Mutations at a nanobody interface with an Acinetobacter HNH endonuclease

The nanobody covers a mixed surface on an HNH endonuclease from Acinetobacter: a helical face bearing both hydrophobic and charged side chains, a short loop beside it, and part of the neighbouring strands. All structures and binding changes described here come from computation, and none has been measured in the laboratory.

Target sequence: MSYKLPKPGTHKAQLLVQLLNGNVVRNSKAKNDLDTANPATAMSQLRLDDHWDDLIERKRIPSKSSTGHDVYVKEYYMTAKTIMELKDSDPRIEKYLEHHRKS

Starting nanobody sequence: QVKLEESGGGLVQAGGSLRLSCAASERISDDYITAWFRQAPGAEREFVAVILSSGKSTYYADSVKGRFTISRDNAKVTVYLQMNNLKREDTAVYFCAVGSEDTPFRSSEGYKYWGQGTQVTVSS

Co-folded model of the target and the binder:
């Protein structure tokens, strides 16, 4: 399934730009996997509706809540290899990044 | 165990140029990336530029794009950072780092090997 670039100004677009810039996006939600089962979240929509899931890595990091309970932090990122292959193969990627630098 | 040594730092006037070198103690495999980071006094270490071991794919921080060029020699032993049109804001200690291409490139946590740093000071 070919990926789709979300409309600029959406939360999905902001997340994708963060990922393409080589940043780690952290989600401190509770330890269940509701993110993949909850299509309303911007990260889930980006991954599943816009078909970025095969290009985004996901990692669970043990952590503590503000009240001291054990929780997981989910980290999302694109590898350096993936980002550079995208930039090399799809000229829309650099244009998309440039557009968001001005906003 | 790979050891990295930066060189080429120094004092330069604004608008000037410097070329930094990052020499590795051994040939770096093709599945690694090499990046430059910098740290100004009192600031967090920030990403500057990255190059894949193949030597063709690069990415730059917005603040240096168009002024800095990262490159690699044919022997894959030395990575360079050519810094043109230097500004006072470029003053920092510059570090080279090597990590896996399977990590996000802006996160310093993904880099296994670090140099000791080289000072770049841009005077007005």
């Amino acid at each position: 399934m070919s990926y789709k670039l979300p409309k600029p100004g959406t939360h999905k677009a902001q997340l994708l730009v963060q990922l393409l810039n080589g940043n780690v996006v952290r989600n401190s939600k509770a330890k269940n996997d509701l993110d993949t089962a909850n299509p309303a979240t911007a990260m889930s929509q980006l991954r599943l509706d816009d078909h970025w899931d095969d290009l985004i890595e996901r990692k669970r990091i043990p952590s503590k809540s503000s009240t001291g309970h054990d929780v997981y932090v989910k980290e999302y990122y694109m590898t350096a290899k993936t980002i550079m292959e995208l930039k090399d193969s799809d000229p829309r990627i650099e244009k998309y990044l440039e557009h968001h630098r001005k906003s | 165990q790979v050891k990295l040594e930066e060189s080429g730092g120094g004092l330069v006037q604004a608008g000037g140029s410097l070329r930094l070198s990052c020499a590795a103690s051994e040939r770096i495999s093709d599945d690694y990336i090499t990046a430059w980071f910098r740290q100004a006094p009192g600031a967090e270490r920030e990403f500057v530029a990255v190059i894949l071991s193949s030597g063709k794919s690069t990415y730059y921080a917005d603040s240096v794009k168009g002024r800095f060029t990262i490159s690699r020699d044919n022997a894959k032993v030395t990575v360079y950072l050519q810094m043109n049109n230097l500004k006072r804001e470029d003053t920092a200690v510059y570090f080279c780092a090597v990590g896996s291409e399977d990590t996000p490139f802006r996160s310093s946590e993904g880099y296994k090997y670090w140099g000791q740093g080289t000072q770049v000071t841009v005077s007005s």

Residues are numbered sequentially along each chain, not by an antibody scheme. Every mutation is in the binder, and the contact partners named for it belong to the target. Each variant is made from, and compared with, the working design, meaning the best so far.

The first variant changes glutamate 101 to threonine, proline 104 to leucine and arginine 106 to tryptophan, all in CDR3. The glutamate forms a salt bridge with target Lys81, the proline rests on Val24 and Tyr77, and the arginine lies along Asn21 and Gly22. The variant is expected to be a much weaker binder and is dropped. It has no reliable modelled placement, so the loss cannot be traced to one mutation.

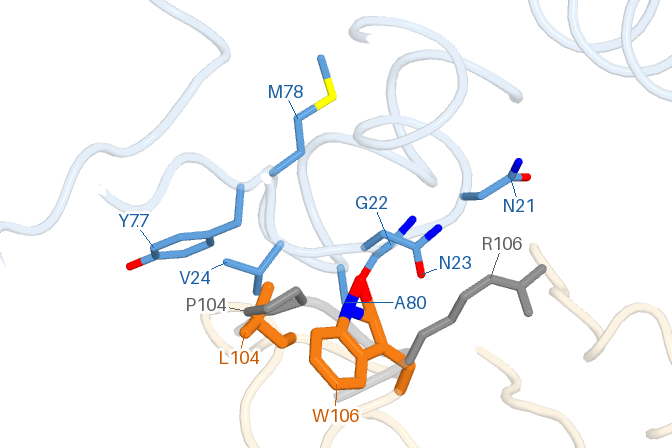
Arginine 106 to tryptophan and proline 104 to leucine near target Asn21, Gly22, Val24 and Tyr77, with old side chains gray, new ones orange and target residues blue. Only one of the repeated predictions is pictured each time, with dashes for its possible hydrogen bonds; some don't hold up in repeat predictions, and the text doesn't count them.

In CDR2, leucine 52 to methionine alters a side chain that touches target Met84. A much stronger binder is expected, and this becomes the working design. The methionine keeps Met84 and also reaches Ala80 and Lys81, while binder Tyr59 and Lys65 gain packing. A longer, unbranched side chain probably follows this helical face more closely.

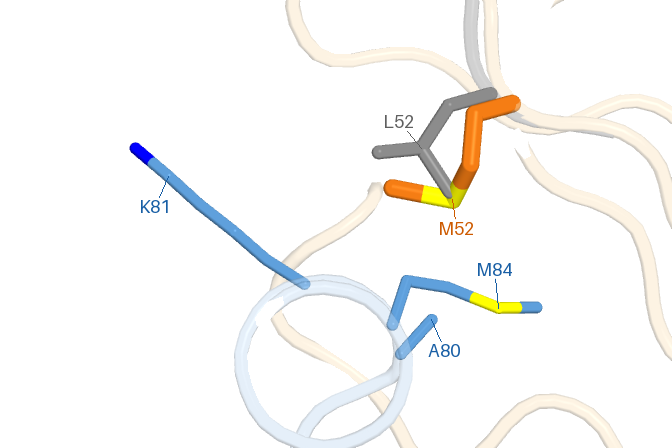
Leucine 52 to methionine beside target Ala80, Lys81 and Met84.

Arginine 106 to alanine is then paired with glycine 110 to tyrosine. The arginine hydrogen-bonds to the backbone of target Asn21 and Gly22, and the glycine has no steady partner. This variant is expected to be a stronger binder, and both mutations are carried forward. The alanine retains the Gly22 backbone bond, while the tyrosine lies against Val24 and Tyr77 and hydrogen-bonds to Glu75. The added aromatic surface may outweigh the loss of some CDR2 hydrogen bonds, although neither mutation is tested alone.

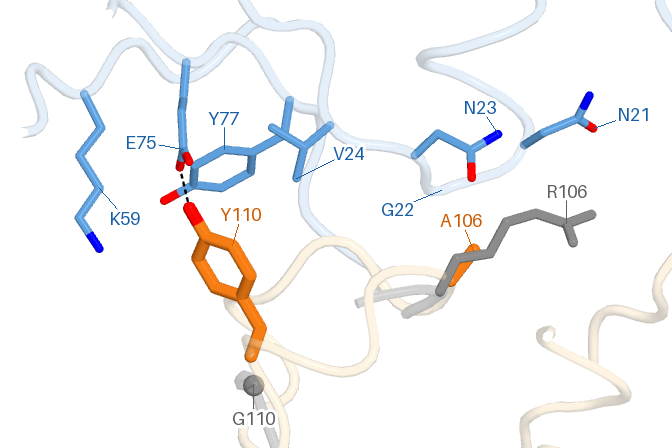
Arginine 106 to alanine and glycine 110 to tyrosine near target Gly22, Val24, Glu75 and Tyr77.

Threonine 58 to histidine comes with phenylalanine 105 to isoleucine. The threonine only grazes the target, whereas the phenylalanine sits among Asn21, Gly22, Ala80 and Ile83. The expectation is a far weaker binder. The histidine remains peripheral and the isoleucine reaches only Ala80, suggesting that a short, branched side chain cannot span the gap between loop and helix.

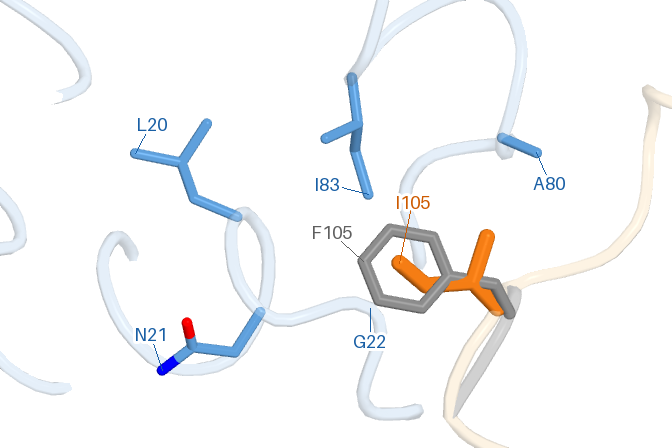
Phenylalanine 105 to isoleucine among target Asn21, Gly22, Ala80 and Ile83.

Another variant combines tyrosine 59 to lysine, alanine 106 to leucine and serine 107 to aspartate. The tyrosine covers target Asn21, Ile83, Met84, Lys87 and Leu97, the alanine meets Gly22 and Asn23, and the serine brushes the same loop. It is expected to be a much weaker binder. The leucine preserves the alanine's contacts and the aspartate gains a salt bridge with Arg26, but the lysine keeps only a hydrogen bond to Asn21. Lost packing and a positive charge near target Lys87 are plausible causes.

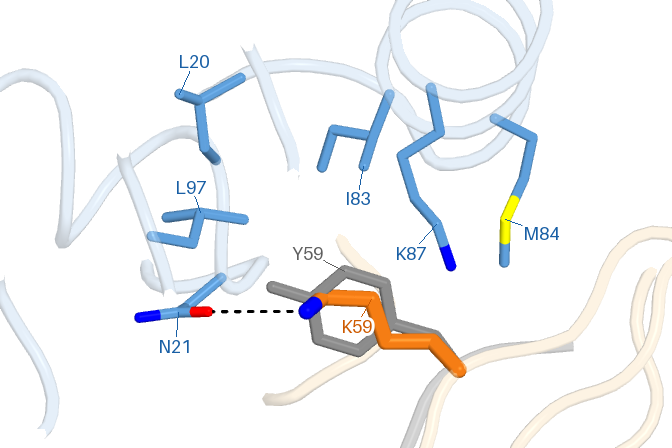
Tyrosine 59 to lysine near target Asn21, Ile83, Lys87 and Leu97.

Glycine 99 to alanine affects a CDR3 position with no steady target contact. Predicted binding is essentially unchanged, and the mutation is not kept here. The added methyl group finds no partner either.

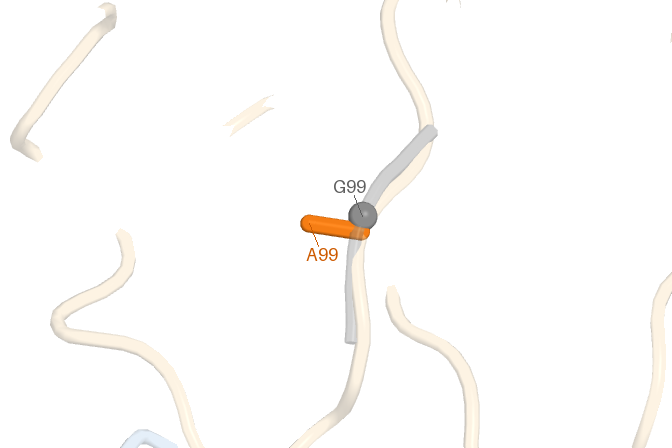
Glycine 99 to alanine, with no target residue close enough to draw.

Tyrosine 110 to phenylalanine removes the hydroxyl that bonds to target Glu75 from a ring lying on Val24 and Tyr77. An equally strong binder is expected, so the tyrosine stays. The new ring keeps both packing partners, implying that the hydrogen bond adds little.

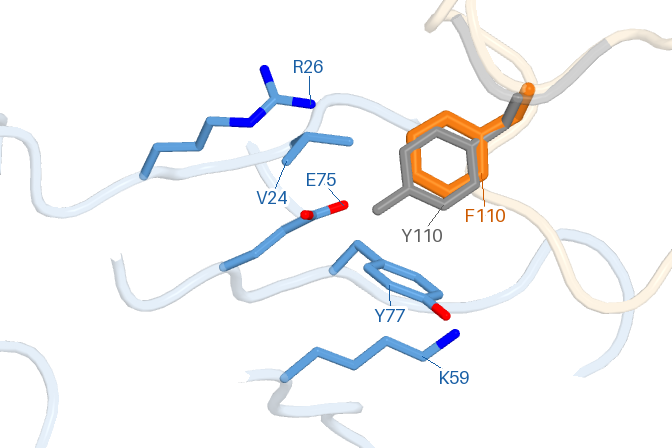
Tyrosine 110 to phenylalanine near target Val24, Glu75 and Tyr77.

Serine 57 to methionine, threonine 58 to aspartate and tyrosine 59 to tryptophan rework CDR2. The serine touches target Met84, the threonine skims Met84 and Lys87, and the tyrosine hydrogen-bonds to Leu20 and Asn21 while covering the patch around Ile83. The variant is expected to bind about as well and is not adopted. The methionine adds Asp88, the aspartate stays marginal, and the tryptophan covers Ile83, Lys87 and Leu97 without the hydrogen bonds. Gains and losses may cancel.

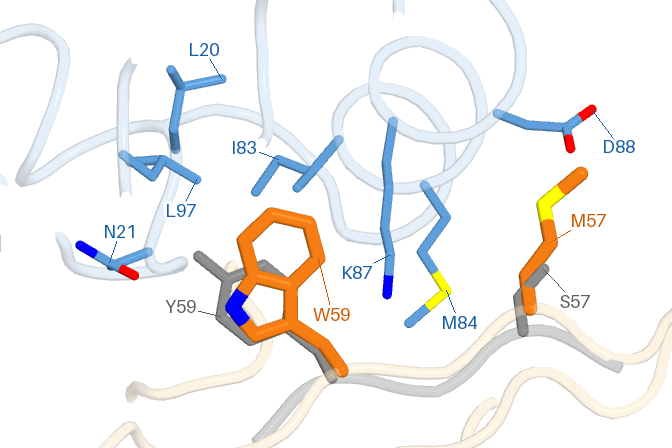
Tyrosine 59 to tryptophan and serine 57 to methionine near target Ile83, Met84, Lys87, Asp88 and Leu97.

Glycine 99 to alanine returns alongside threonine 103 to serine and serine 107 to alanine. The glycine has no steady partner, the threonine forms a backbone hydrogen bond with target Ala80, and the serine lightly touches Gly22, Asn23 and Val24. A stronger binder is expected, and all three mutations enter the working design. The Ala80 bond persists and no new contact appears, so the contacts do not explain the gain.

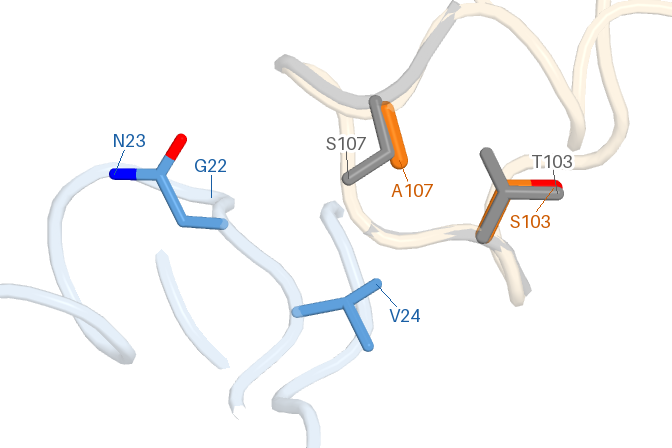
Threonine 103 to serine and serine 107 to alanine, with target Gly22, Asn23 and Val24.

Phenylalanine 105 to tyrosine adds a hydroxyl to the ring between target Asn21, Gly22, Ala80 and Ile83. Expected binding hardly moves, and the phenylalanine is retained. The tyrosine keeps the packing and bonds to the target loop's backbone, but binder Tyr59 loses its hold on Asn21, perhaps an even trade.

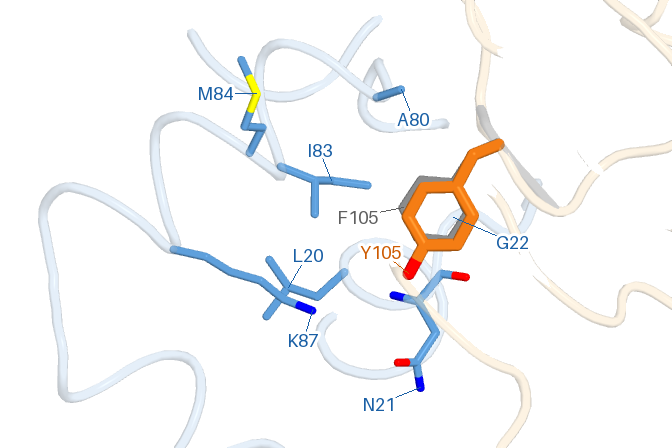
Phenylalanine 105 to tyrosine among target Asn21, Gly22, Ala80 and Ile83.

Serine 103 to phenylalanine and phenylalanine 105 to asparagine shift the ring along CDR3. The serine bonds to target Ala80 through its backbone, and the original phenylalanine bridges the target's loop and helix. This is expected to be a far weaker binder. The new ring adds nothing to the backbone bond, and the asparagine only hydrogen-bonds to Asn21. Emptying the hydrophobic site beside Ile83 is the likely cost.

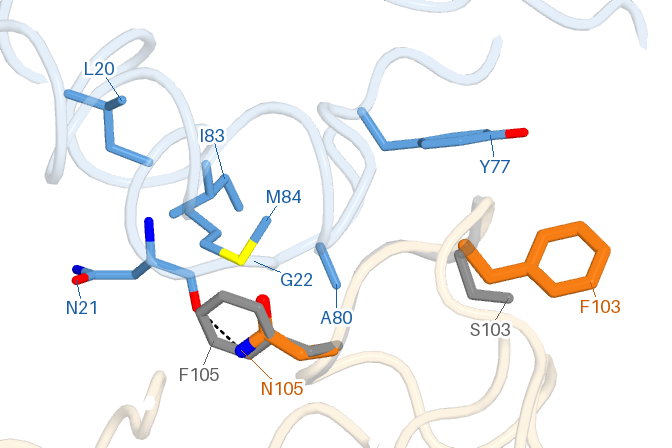
Phenylalanine 105 to asparagine and serine 103 to phenylalanine near target Asn21, Ala80 and Ile83.

Serine 57 to histidine and proline 104 to tryptophan replace residues touching target Met84 and the Val24–Tyr77 patch, respectively. Again the expected result is a much weaker binder. The complex cannot be modelled with confidence, so crowding by the larger side chains is only a possibility.

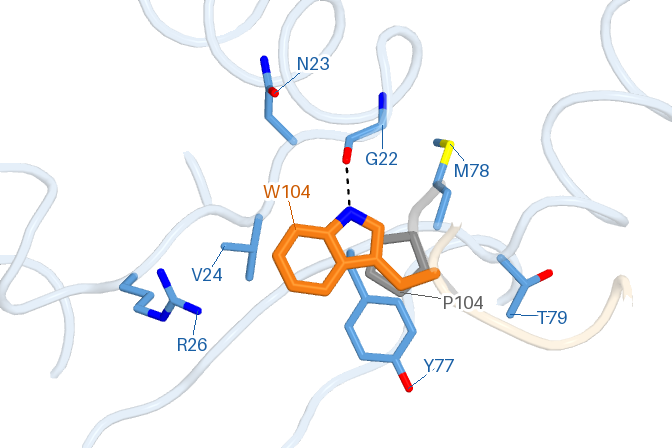
Proline 104 to tryptophan near target Val24, Arg26 and Tyr77.

Aspartate 102 to proline, proline 104 to tyrosine and tyrosine 110 to serine follow. The aspartate grazes target Tyr77 and Thr79, the proline rests on Val24 and Tyr77, and the tyrosine meets Glu75 and Tyr77. Together they are expected to give a far weaker binder. The new residues at 102 and 104 keep the same partners, but the serine has no steady contact, and binder Ile33 and Glu101 lose contacts with Ala80. Both the missing ring and a reshaped CDR3 could contribute.

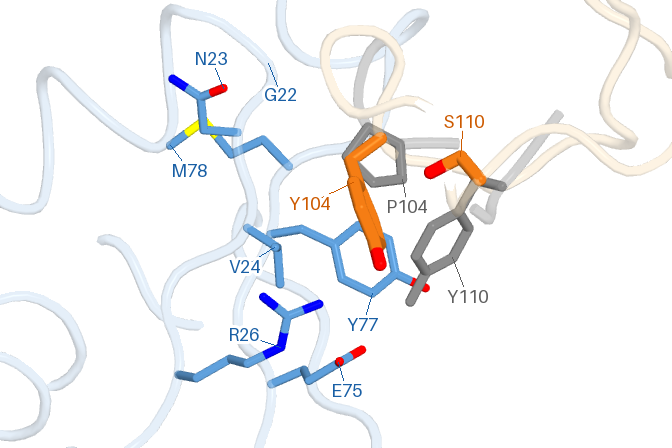
Proline 104 to tyrosine and tyrosine 110 to serine near target Val24, Glu75 and Tyr77.

Tyrosine 59 to phenylalanine removes the hydroxyl from a residue that hydrogen-bonds to target Asn21 and covers Ile83, Lys87 and Leu97. The variant is expected to be neither a stronger nor a weaker binder and is set aside. The ring holds its packing and adds Met84, so the hydroxyl appears dispensable.

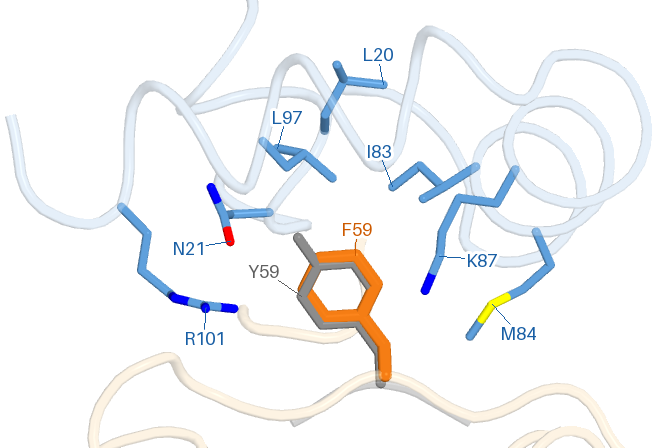
Tyrosine 59 to phenylalanine near target Asn21, Ile83, Met84, Lys87 and Leu97.

Methionine 52 to aspartate joins glutamate 101 to phenylalanine and tyrosine 110 to isoleucine. The methionine spans target Ala80, Lys81 and Met84, the glutamate pairs with Lys81, and the tyrosine meets Glu75 and Tyr77. A much weaker binder is expected. The phenylalanine takes over the methionine's partners but forfeits the salt bridge, the aspartate scarcely reaches Met84, and the isoleucine has no steady contact. A carboxylate probably suits this largely nonpolar patch poorly, though the effects cannot be separated.

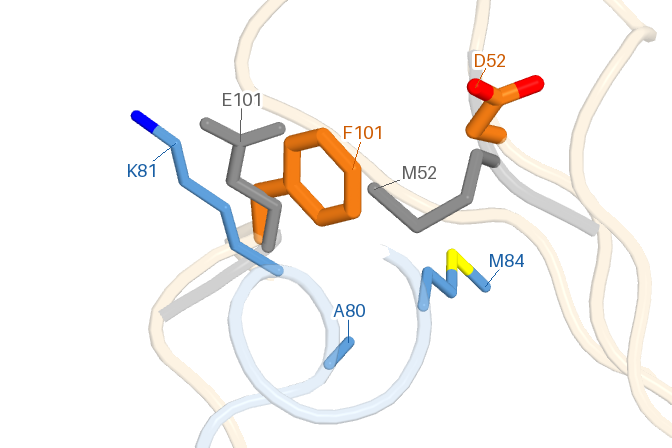
Glutamate 101 to phenylalanine and methionine 52 to aspartate beside target Ala80, Lys81 and Met84.

Isoleucine 33 to leucine, tyrosine 59 to isoleucine and glutamate 101 to aspartate involve all three CDRs. The original residues contact target Ala80, the patch around Ile83, and Lys81, respectively. Expected binding is about the same, and the working design stands. The leucine keeps Ala80, the new isoleucine touches only Met84 and Lys87, and the aspartate retains the backbone bonds without the salt bridge. Despite the thinner contacts, this suggests that neither a ring at 59 nor that salt bridge is essential.

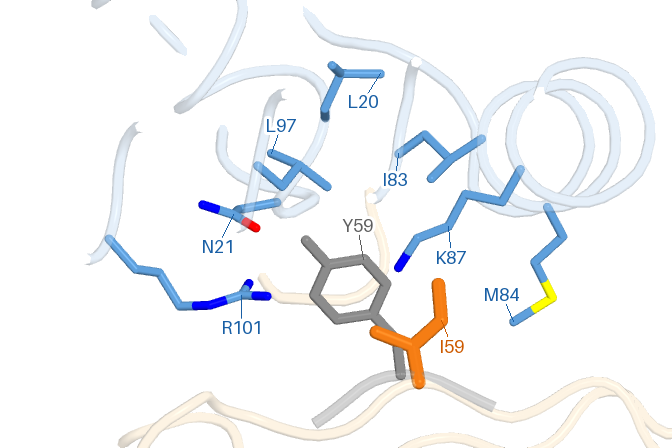
Tyrosine 59 to isoleucine near target Ile83, Met84, Lys87 and Leu97.

Proline 104 to valine alone changes the residue resting on target Val24 and Tyr77. The variant is expected to be a much weaker binder. The valine keeps both partners and adds Gly22 and Asn23, yet binder Tyr110 loses Tyr77 and binder Met52 loses Lys81. The proline's rigid backbone probably shapes CDR3, which would fit the poor predictions for every variant that replaces it.

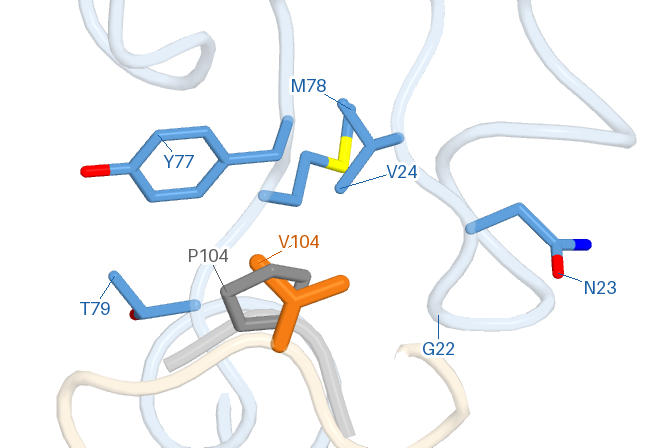
Proline 104 to valine near target Gly22, Asn23, Val24 and Tyr77.

The best design overall carries leucine 52 to methionine, glycine 99 to alanine, threonine 103 to serine, arginine 106 to alanine, serine 107 to alanine and glycine 110 to tyrosine. It is expected to be a much stronger binder than the starting nanobody, and its interface is modelled with confidence.

Final nanobody sequence: QVKLEESGGGLVQAGGSLRLSCAASERISDDYITAWFRQAPGAEREFVAVIMSSGKSTYYADSVKGRFTISRDNAKVTVYLQMNNLKREDTAVYFCAVASEDSPFAASEYYKYWGQGTQVTVSS

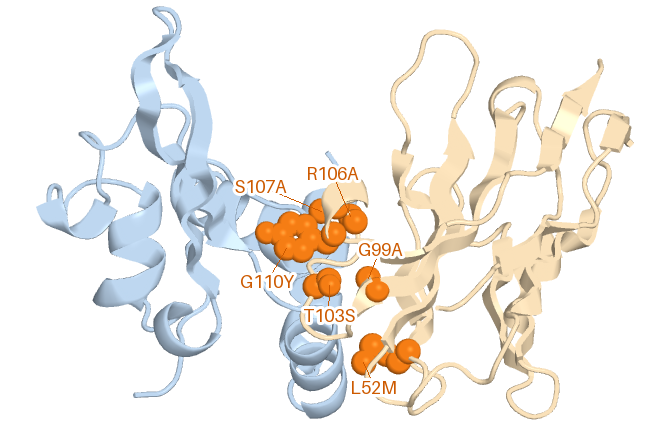
The whole final complex, with the target pale blue, the binder pale orange and side chains that differ from the start as orange spheres.

The predictions favor a binder with methionine at 52 across target Ala80, Lys81 and Met84, proline at 104 on Val24 and Tyr77, and phenylalanine or tyrosine both at 105, between Gly22 and Ile83, and at 110, against Tyr77. Position 59 accepts several aromatic or aliphatic side chains near Lys87. Small residues suffice at 103 and 106, which bond through their backbones to target Ala80 and Gly22. The binder's Asp62, Lys65, Glu101 and Glu109 form salt bridges with the target's Arg101, Glu94, Lys81 and Arg26, respectively, though none is shown to be essential. The predictions most clearly disfavor replacing the proline. With less certainty, since the mutations come in combinations, they also argue against losing the rings at 105 and 110 or placing aspartate at 52 or lysine at 59.